Side-chain swaps in a minibinder against a PRC-barrel domain protein

An arginine in a loop of the target, flanked by glycine and glutamine, is the landmark of this site. The target is a PRC-barrel domain-containing protein from Bacillota, and the binder is a 64-residue miniprotein. All structures and outcomes are computed rather than measured, with each effect judged by comparing predicted interfaces.

Target sequence: MWVDEQQTLWEERNRDIWQLPIISDDGEYCGNVIAQIVEPQEYLVRYLVVFSKGEQKHYLLPSDTVERIDQVVQCKVEAAYLRELPPFGRQISRQFEEEVYKAIGLTPYWE

Starting binder: GRLFMFIEIEKDKKDGKYTAYIYVRDEDAGPDEWDYILKIRGSYKKAIEGLKYILKFLEENEEQ

The predicted pose of the binder on its target:
């Protein structure tokens, strides 16, 4: 997992990930990385901000779903679930985070 | 609503890459909303282009 393999992921979190494609668990292109969302208190990457031209939206991809980052960001979520992620406007509330985790069926990091 | 932002760009001496940080606080945020940091790392050109993209995104998503 991203956080649990901290030393390797720490080095990979400092990689140039601007515009890398997101590839779903079933191999579909699901957008490009725009930025990382870092929680100020913990200094942990909680999300990737992704733009999907096909869905015409920005969304937050939980870092918990990232399997590997090389020339793509490979995640453990099938494309159908990624398409259900709520659009990210610019506010992050616990309610919005709950919608994100519910859409992909993962236990939230704060539980 | 009004947005407070702090922007920092720094160069990593170890690998020469640049990191742009955009700290975001919505001054009208409710009690369950978060401050957060947008982070973009890459070559100078990519960090600047990423910063420009993010600023446009934040502006376009301003509440009416």
């Amino acid at each position: 997992m991203w956080v649990d393999e901290q030393q390797t992921l720490w080095e990979e979190r400092n990689r140039d990930i601007w515009q890398l494609p997101i590839i779903s668990d079933d191999g579909e292109y699901c957008g490009n990385v725009i930025a990382q969302i870092v929680e100020p208190q913990e200094y942990l990457v909680r999300y990737l901000v992704v733009f999907s031209k096909g869905e015409q939206k920005h969304y937050l991809l939980p870092s918990d779903t990232v399997e590997r980052i090389d020339q793509v960001v490979q995640c453990k979520v099938e494309a159908a679930y990624l398409r259900e992620l709520p659009p990210f406007g610019r506010q992050i509330s616990r309610q919005f985070e709950e919608e994100v985790y519910k859409a992909i069926g993962l236990t939230p990091y704060w539980e | 609503g009004r947005l407070f932002m702090f922007i920092e760009i720094e160069k990593d001496k170890k690998d020469g890459k640049y990191t742009a940080y955009i700290y975001v606080r919505d001054e009208d945020a409710g009690p369950d909303e978060w401050d957060y940091i947008l982070k973009i790392r890459g070559s100078y050109k990519k960090a600047i282009e990423g910063l420009k993209y993010i600023l446009k995104f934040l502006e376009e998503n301003e509440e009416q």

In the starting model, the binder's third strand pairs with the target strand bearing Gln36 and Val38. The binder's helix runs from the target's Asp16 and Trp18 to its Arg90. Every swap is made in the binder, and each round is compared with the current lead, which is initially the starting design.

Round 1. Leu3Gln/Glu33Leu is predicted to leave binding essentially unchanged. In the binder's first strand, Gln3 rests against the target's Arg90 as leucine did, and adds hydrogen bonds to its side chain and backbone. In the binder's loop, Leu33 preserves the glutamate's contacts with the target's Gln91 and Ser93. The added hydrogen bonds bring no net gain, perhaps because water competes for the same groups. Neither swap is kept.

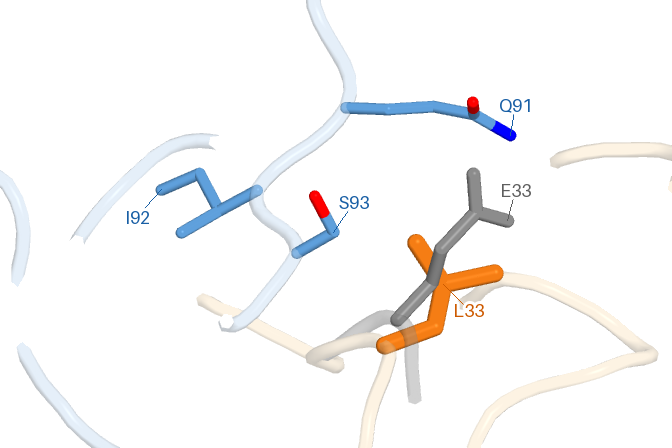
Glu33Leu beside the target's Gln91, Ile92 and Ser93, with the old side chain gray, the new one orange and target residues blue. Throughout, dashed lines are the polar contacts of just the one model drawn; the description keeps to bonds found in a majority of the models.

Round 2. Lys17Asn/Leu38Tyr/Glu49Gly/Leu58Glu is predicted to destabilize the complex. The binder docks differently, and none of the new residues holds a lasting contact. Leu38, in the third strand, had lain against the target's Ile37, while Leu58, in the helix, had met the target's Arg90 through packing and a backbone hydrogen bond. Lys17 and Glu49 had only grazed the target's Asp16 and Trp18, respectively. Making both leucines more polar is a plausible cause, but the swaps cannot be separated, and all are dropped.

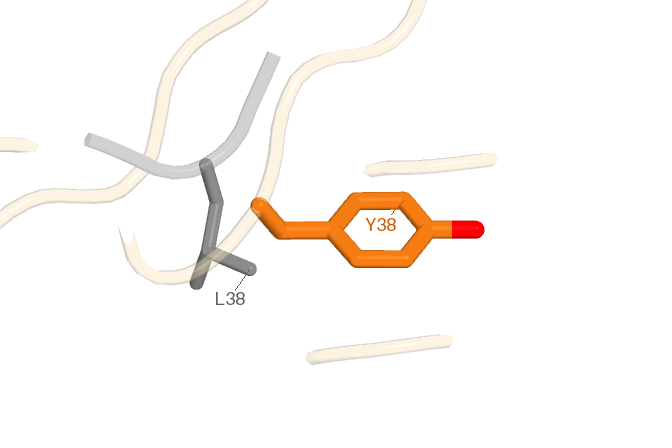
Leu38Tyr, with the old binder superposed on the new pose and no target residue near enough to draw.

Round 3. Asp26Glu/Trp34Met/Tyr36Leu/Gly50Met is predicted to weaken binding severely. In the lead, Trp34 lies against the target's Glu39 and Ile92 and hydrogen bonds to Glu97, and Tyr36 contacts the target's Ile37, Arg90 and Ile92. The variant adopts another pose, where Met34 merely brushes the target's Arg90 and the other new residues make no stable contact. The hydrogen bond from binder position 26 to the target's Gln91 also disappears. Removing two aromatic rings and enlarging a helix glycine could each contribute. The lead stands.

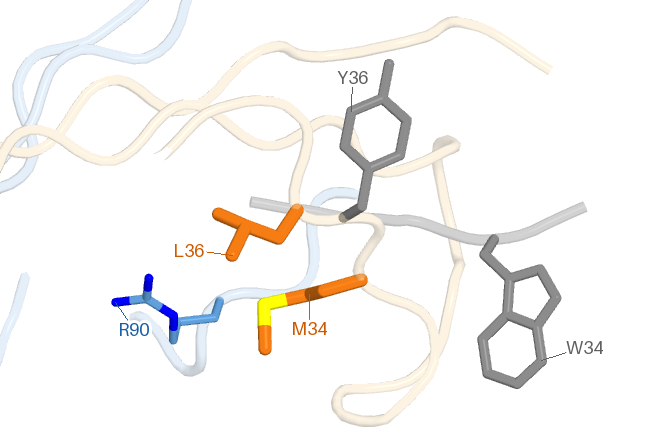
Trp34Met and Tyr36Leu near the target's Arg90, with the old binder superposed on the new pose.

Round 4. Tyr36Gln alone is predicted to destabilize the complex. The tyrosine, in the binder's third strand, spreads its ring across the target's Ile37, Arg90 and Ile92 and hydrogen bonds to the Arg90 backbone. Glutamine retains none of this, and the pose changes. It can form hydrogen bonds but lacks a broad nonpolar face, which suggests that the ring helps seat the binder. Tyrosine stays.

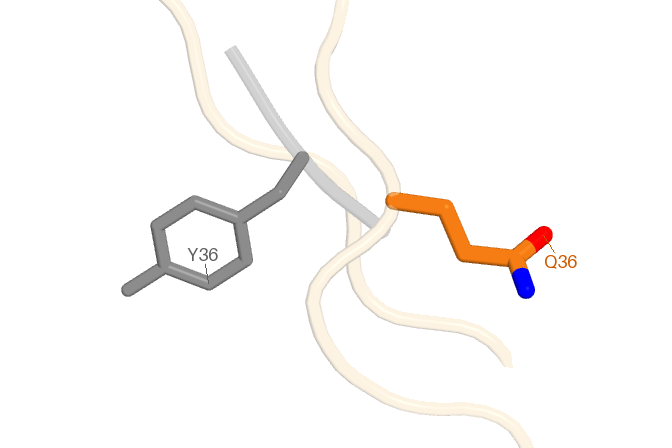
Tyr36Gln, with the old binder overlaid on the new pose and no target residue within drawing range.

Round 5. With Asp35Glu/Leu38Tyr, binding is predicted to weaken. Binder position 35, in the loop, loses its faint contact with the target's Pro40, and position 38 no longer meets the target's Ile37. The binder shifts, breaking the backbone hydrogen bonds from its Asp32 and Trp34 to the target's Arg94 and Ile92, and drawing its Tyr36 off the target's Arg90. Tyr38 has now appeared in two unfavorable variants, though never alone, and its hydroxyl may suit this nonpolar spot poorly. The pair is discarded.

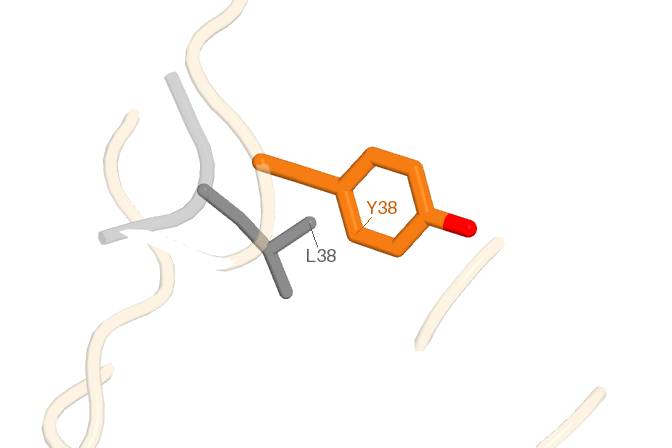
Leu38Tyr, with the old binder aligned to the new pose and no target residue close enough to show.

Round 6. Tyr36Asn/Leu58Gln is predicted to destabilize the complex. Both original residues engage the target's Arg90, one from the strand and one from the helix. In the altered pose, Asn36 has no persistent partner and Gln58 only skims the target's Pro40. This agrees with round 4 on the cost of a polar amide at binder position 36, although the share due to Leu58Gln is unknown. Neither is retained.

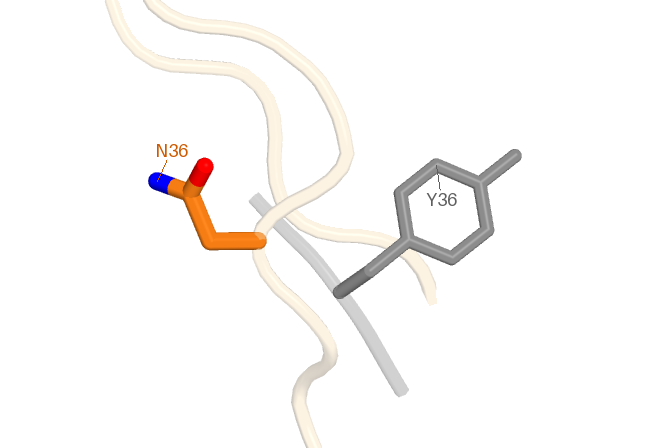
Tyr36Asn, with the old binder overlaid on the new pose and no target residue near enough to appear.

Round 7. Glu33Val/Glu62Tyr has no appreciable effect on predicted binding. Val33 keeps contact with the target's Gln91 but not Ser93, and Tyr62, just past the helix, leans on the target's Arg90 as glutamate did. A backbone hydrogen bond to that arginine passes from the binder's Leu58 to its Asn61, which stops packing against it. The binder's Asp32 also loses its backbone bond to the target's Arg94. Neither glutamate's charge seems essential, and the lead is unchanged.

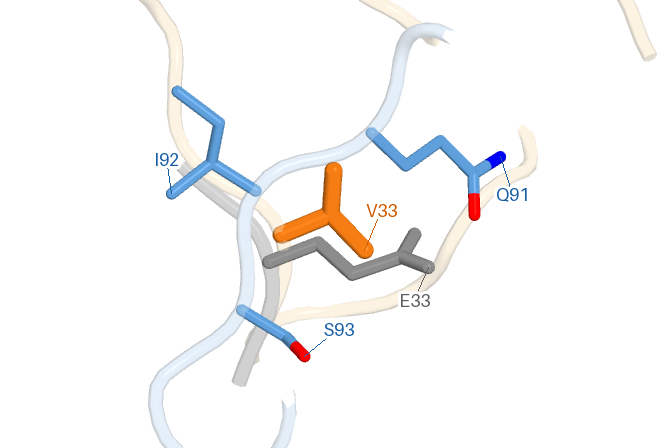
Glu33Val alongside the target's Gln91, Ile92 and Ser93.

Round 8. Lys46Phe/Gly50Val is predicted to destabilize the complex greatly. The variant cannot be placed reliably on the target, so its contacts are unknown. In the lead's helix, Lys46 forms a salt bridge with the target's Asp16 and lies along Trp18, which Gly50 just reaches. Phenylalanine cannot supply the charge, and valine may crowd the tryptophan. Either could matter, and both are set aside.

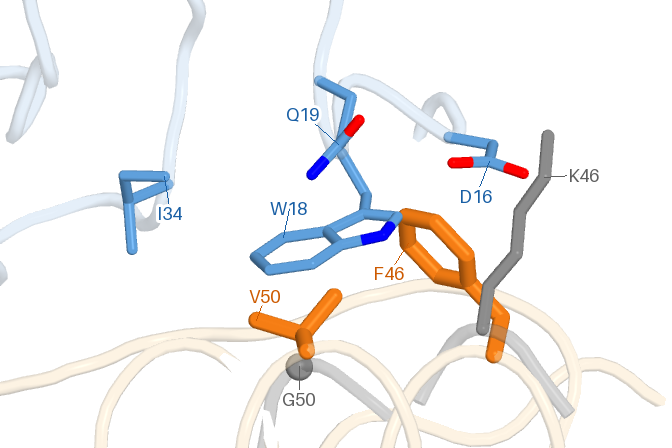
Lys46Phe and Gly50Val superposed on the earlier pose, with the target's Asp16, Trp18, Gln19 and Ile34.

Round 9. Asp32Tyr leaves the predicted stability of the complex about the same. This loop position loses its backbone hydrogen bond to the target's Arg94, and tyrosine finds no regular partner. Nearby, the binder's Glu33 releases the target's Ser93, and its Trp34 loses both contact with the target's Glu39 and the backbone bond to Ile92. The contacts do not explain why these losses cost so little. Aspartate remains.

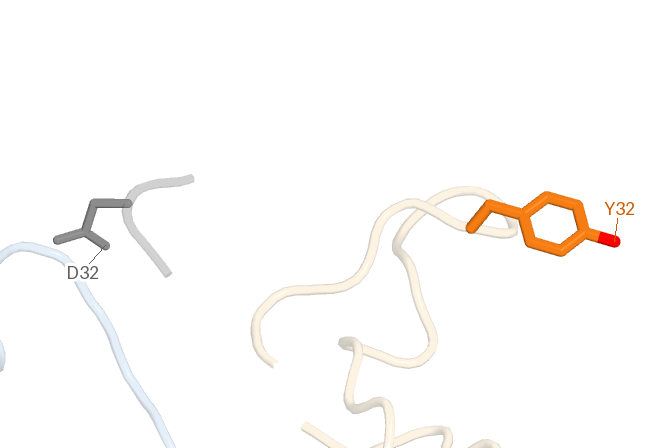
Asp32Tyr, with the old binder aligned to the new pose and no target residue within drawing range.

Round 10. Gly1Val is predicted to weaken binding. Both residues make only glancing contact with the target's Arg90 from the binder's N terminus, and elsewhere the binder's Arg41 gains contact with the target's Arg15. Nothing in these contacts accounts for the decline. Glycine is retained.

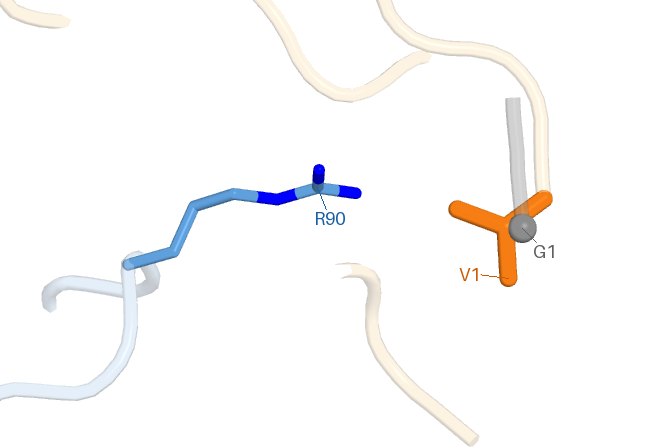
Gly1Val next to the target's Arg90.

Round 11. For Gly50Phe, the prediction is a sharply destabilized complex. No dependable pose emerges. Glycine lets the binder's helix approach the target's Trp18, and a phenyl ring probably has no room there. This single swap suggests that crowding also contributed in rounds 3 and 8, which put methionine and valine at the same position. Glycine stays.

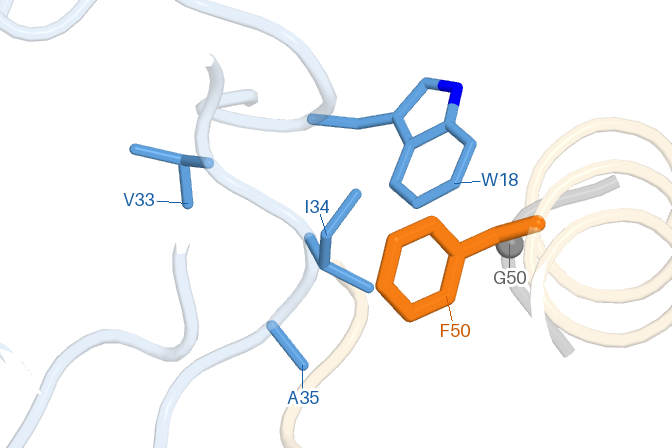
Gly50Phe superposed on the earlier pose, with the target's Trp18, Val33, Ile34 and Ala35.

Round 12. Met5Ile/Gly30Pro/Pro31Asp/Lys56Glu is predicted to weaken binding. None of the original residues has a consistent target contact. The binder docks in a different way, with Ile5 in its first strand forming a backbone hydrogen bond to the target's Val38 and lying against Pro40. Asp31 and Glu56 graze the target's Gln91 and Asn14, respectively, and Pro30 stays clear. Changing the glycine and proline may reshape the binder's loop, but no swap is isolated. All are dropped.

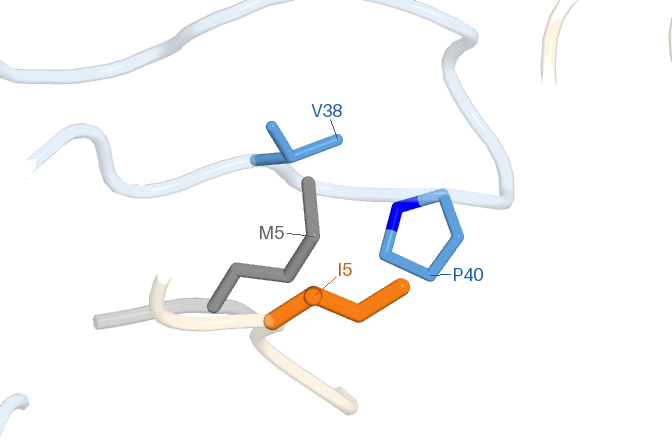
Met5Ile beside the target's Val38 and Pro40, with the old binder superposed on the new pose.

Round 13. Trp34Arg is predicted to stabilize the complex. Arginine preserves this loop position's contact with the target's Glu39 and its backbone hydrogen bond to Ile92, while giving up the packing against Ile92. It forms salt bridges with the target's Glu39 and Glu97 and a hydrogen bond to Tyr109. A long, positive side chain appears to suit this acidic patch better than an indole, despite the like charge of the target's Arg94 nearby. The variant becomes the current lead.

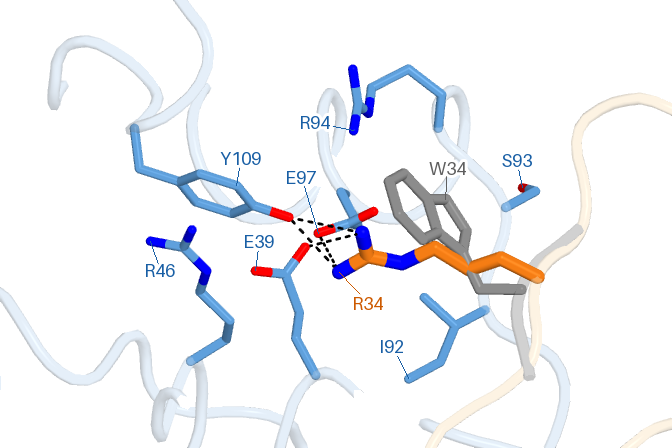
Trp34Arg among the target's Glu39, Arg46, Ile92, Ser93, Arg94, Glu97 and Tyr109.

Round 14. Asp26Asn/Tyr36Glu/Lys39Arg/Lys46Pro is predicted to weaken binding drastically. The pose changes, and all four positions lose their contacts. In the lead, the binder's Lys39 hydrogen bonds to the target's Asn14 and pairs its backbone with Gln36, while the binder's Asp26 and Lys46 hold the target's Gln91 and Asp16, respectively. Glu36 puts a charge where tyrosine met the target's Ile37, Phe88, Arg90 and Ile92, and Pro46 may distort the helix. The damage cannot be apportioned, and the Arg34 lead is kept.

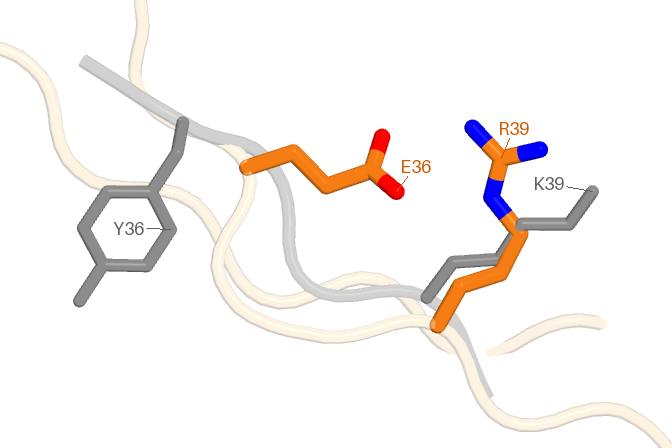
Tyr36Glu and Lys39Arg, with the old binder overlaid on the new pose and no target residue close enough to draw.

Round 15. Leu3Phe/Asp26Asn/Arg41Lys/Glu49Ser is predicted to destabilize the complex. Phe3 still meets the target's Arg90, but Asn26 loses the hydrogen bond to the target's Gln91. Lys41, in the third strand, keeps a hydrogen bond to the backbone of the target's Asn14 without arginine's packing against that residue. Ser49 no longer reaches the target's Trp18, on which glutamate had rested. Several small losses may add up, and none of the swaps is kept.

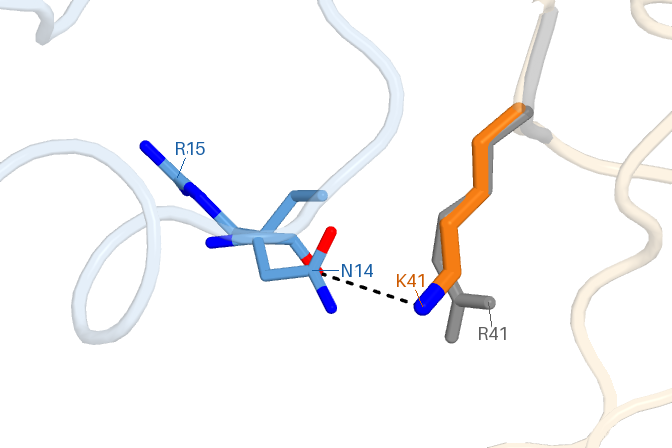
Arg41Lys beside the target's Asn14 and Arg15.

Round 16. Binding is predicted to strengthen with Asp35Pro/Leu38Phe. Where leucine met only the target's Ile37, Phe38 also reaches Ala35, Val49 and Phe88, although the binder's Ile54 loses contact with the target's Ile34. Pro35 brushes the target's Pro40 as aspartate did, and may stiffen the loop. Fuller hydrophobic packing is the likeliest explanation, and the contrast with rounds 2 and 5 hints that the patch accepts a ring but not its hydroxyl. Neither swap is tested alone, and both enter the current lead.

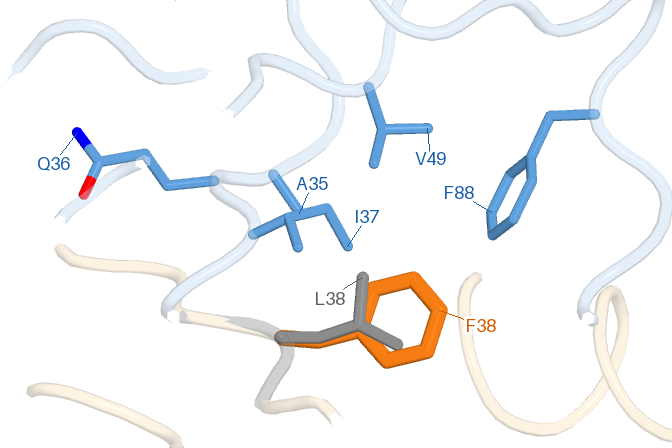
Leu38Phe with the target's Ala35, Gln36, Ile37, Val49 and Phe88.

Round 17. Lys17His is predicted neither to strengthen nor to weaken binding noticeably. In the current lead, this lysine in the second strand forms a salt bridge with the target's Asp16. Histidine, shorter and mostly uncharged, makes only marginal contact with it. The bridge therefore seems to contribute little, and lysine is left in place.

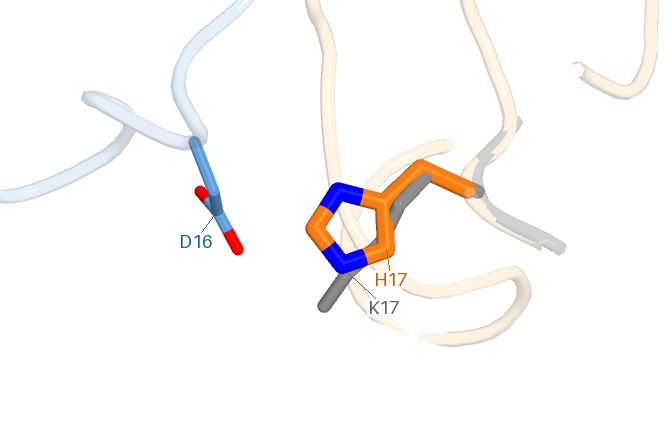
Lys17His near the target's Asp16.

Round 18. Asp26Glu/Ala29Pro/Glu33Val/Gly42Ser is predicted to stabilize the complex. The longer Glu26, in the second strand, trades a hydrogen bond to the target's Gln91 for packing against it and a salt bridge with Arg90. Ser42, in the third strand, hydrogen bonds to the target's Asp16, which glycine only grazed. Val33 keeps the target's Gln91 but not Ser93, and position 29 remains out of contact. The binder's Asp32 loses its backbone bond to the target's Arg94, and its Ile40 and Arg41 part from the target's Trp18 and Arg15, respectively. The new polar contacts plausibly outweigh these losses, though no swap can be credited alone. Glu26 also appeared in round 3, where the accompanying swaps may have masked any benefit. All four are carried forward.

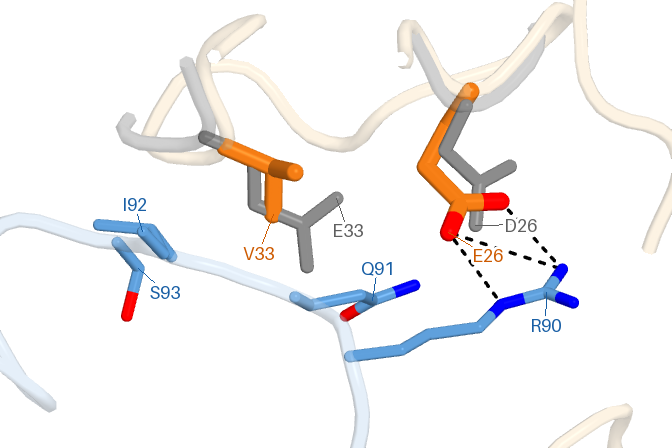
Glu33Val and Asp26Glu with the target's Arg90, Gln91, Ile92 and Ser93.

The best design overall is the product of round 18, carrying Asp26Glu/Ala29Pro/Glu33Val/Trp34Arg/Asp35Pro/Leu38Phe/Gly42Ser. It is predicted to bind far more strongly than the starting design, and its interface is modelled with confidence.

Final binder: GRLFMFIEIEKDKKDGKYTAYIYVREEDPGPDVRPYIFKIRSSYKKAIEGLKYILKFLEENEEQ

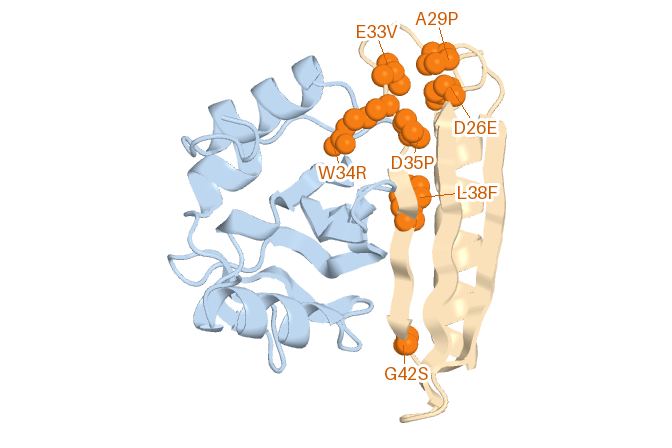
The whole final complex, with the target pale blue, the binder pale orange and side chains that differ from the start shown as orange spheres.

The predictions favor a binder that pairs a strand with the target's Gln36 and Val38, here through binder residues Lys39 and Ile37, and covers the neighboring nonpolar surface with aromatic rings. The binder's Tyr36 spans the target's Ile37, Phe88, Arg90 and Ile92, and its Phe38 fills the patch formed by the target's Ala35, Ile37, Val49 and Phe88. From the helix, the binder's Tyr53 and Phe57 cover the target's His58, while Phe57, Leu58 and Asn61 gather around the target's Arg90.

Around this core, the predictions favor complementary polar groups. The clearest case is arginine at binder position 34, facing the target's Glu39 and Glu97. Glutamate at 26 for the target's Arg90 and serine at 42 for its Asp16 are supported only as part of a set. Binder positions 17, 32, 33 and 62 appear tolerant of the changes tried. The models disfavor bulk in place of the binder's Gly50, loss of its Tyr36 ring, valine at position 1 and, less certainly, tyrosine at position 38.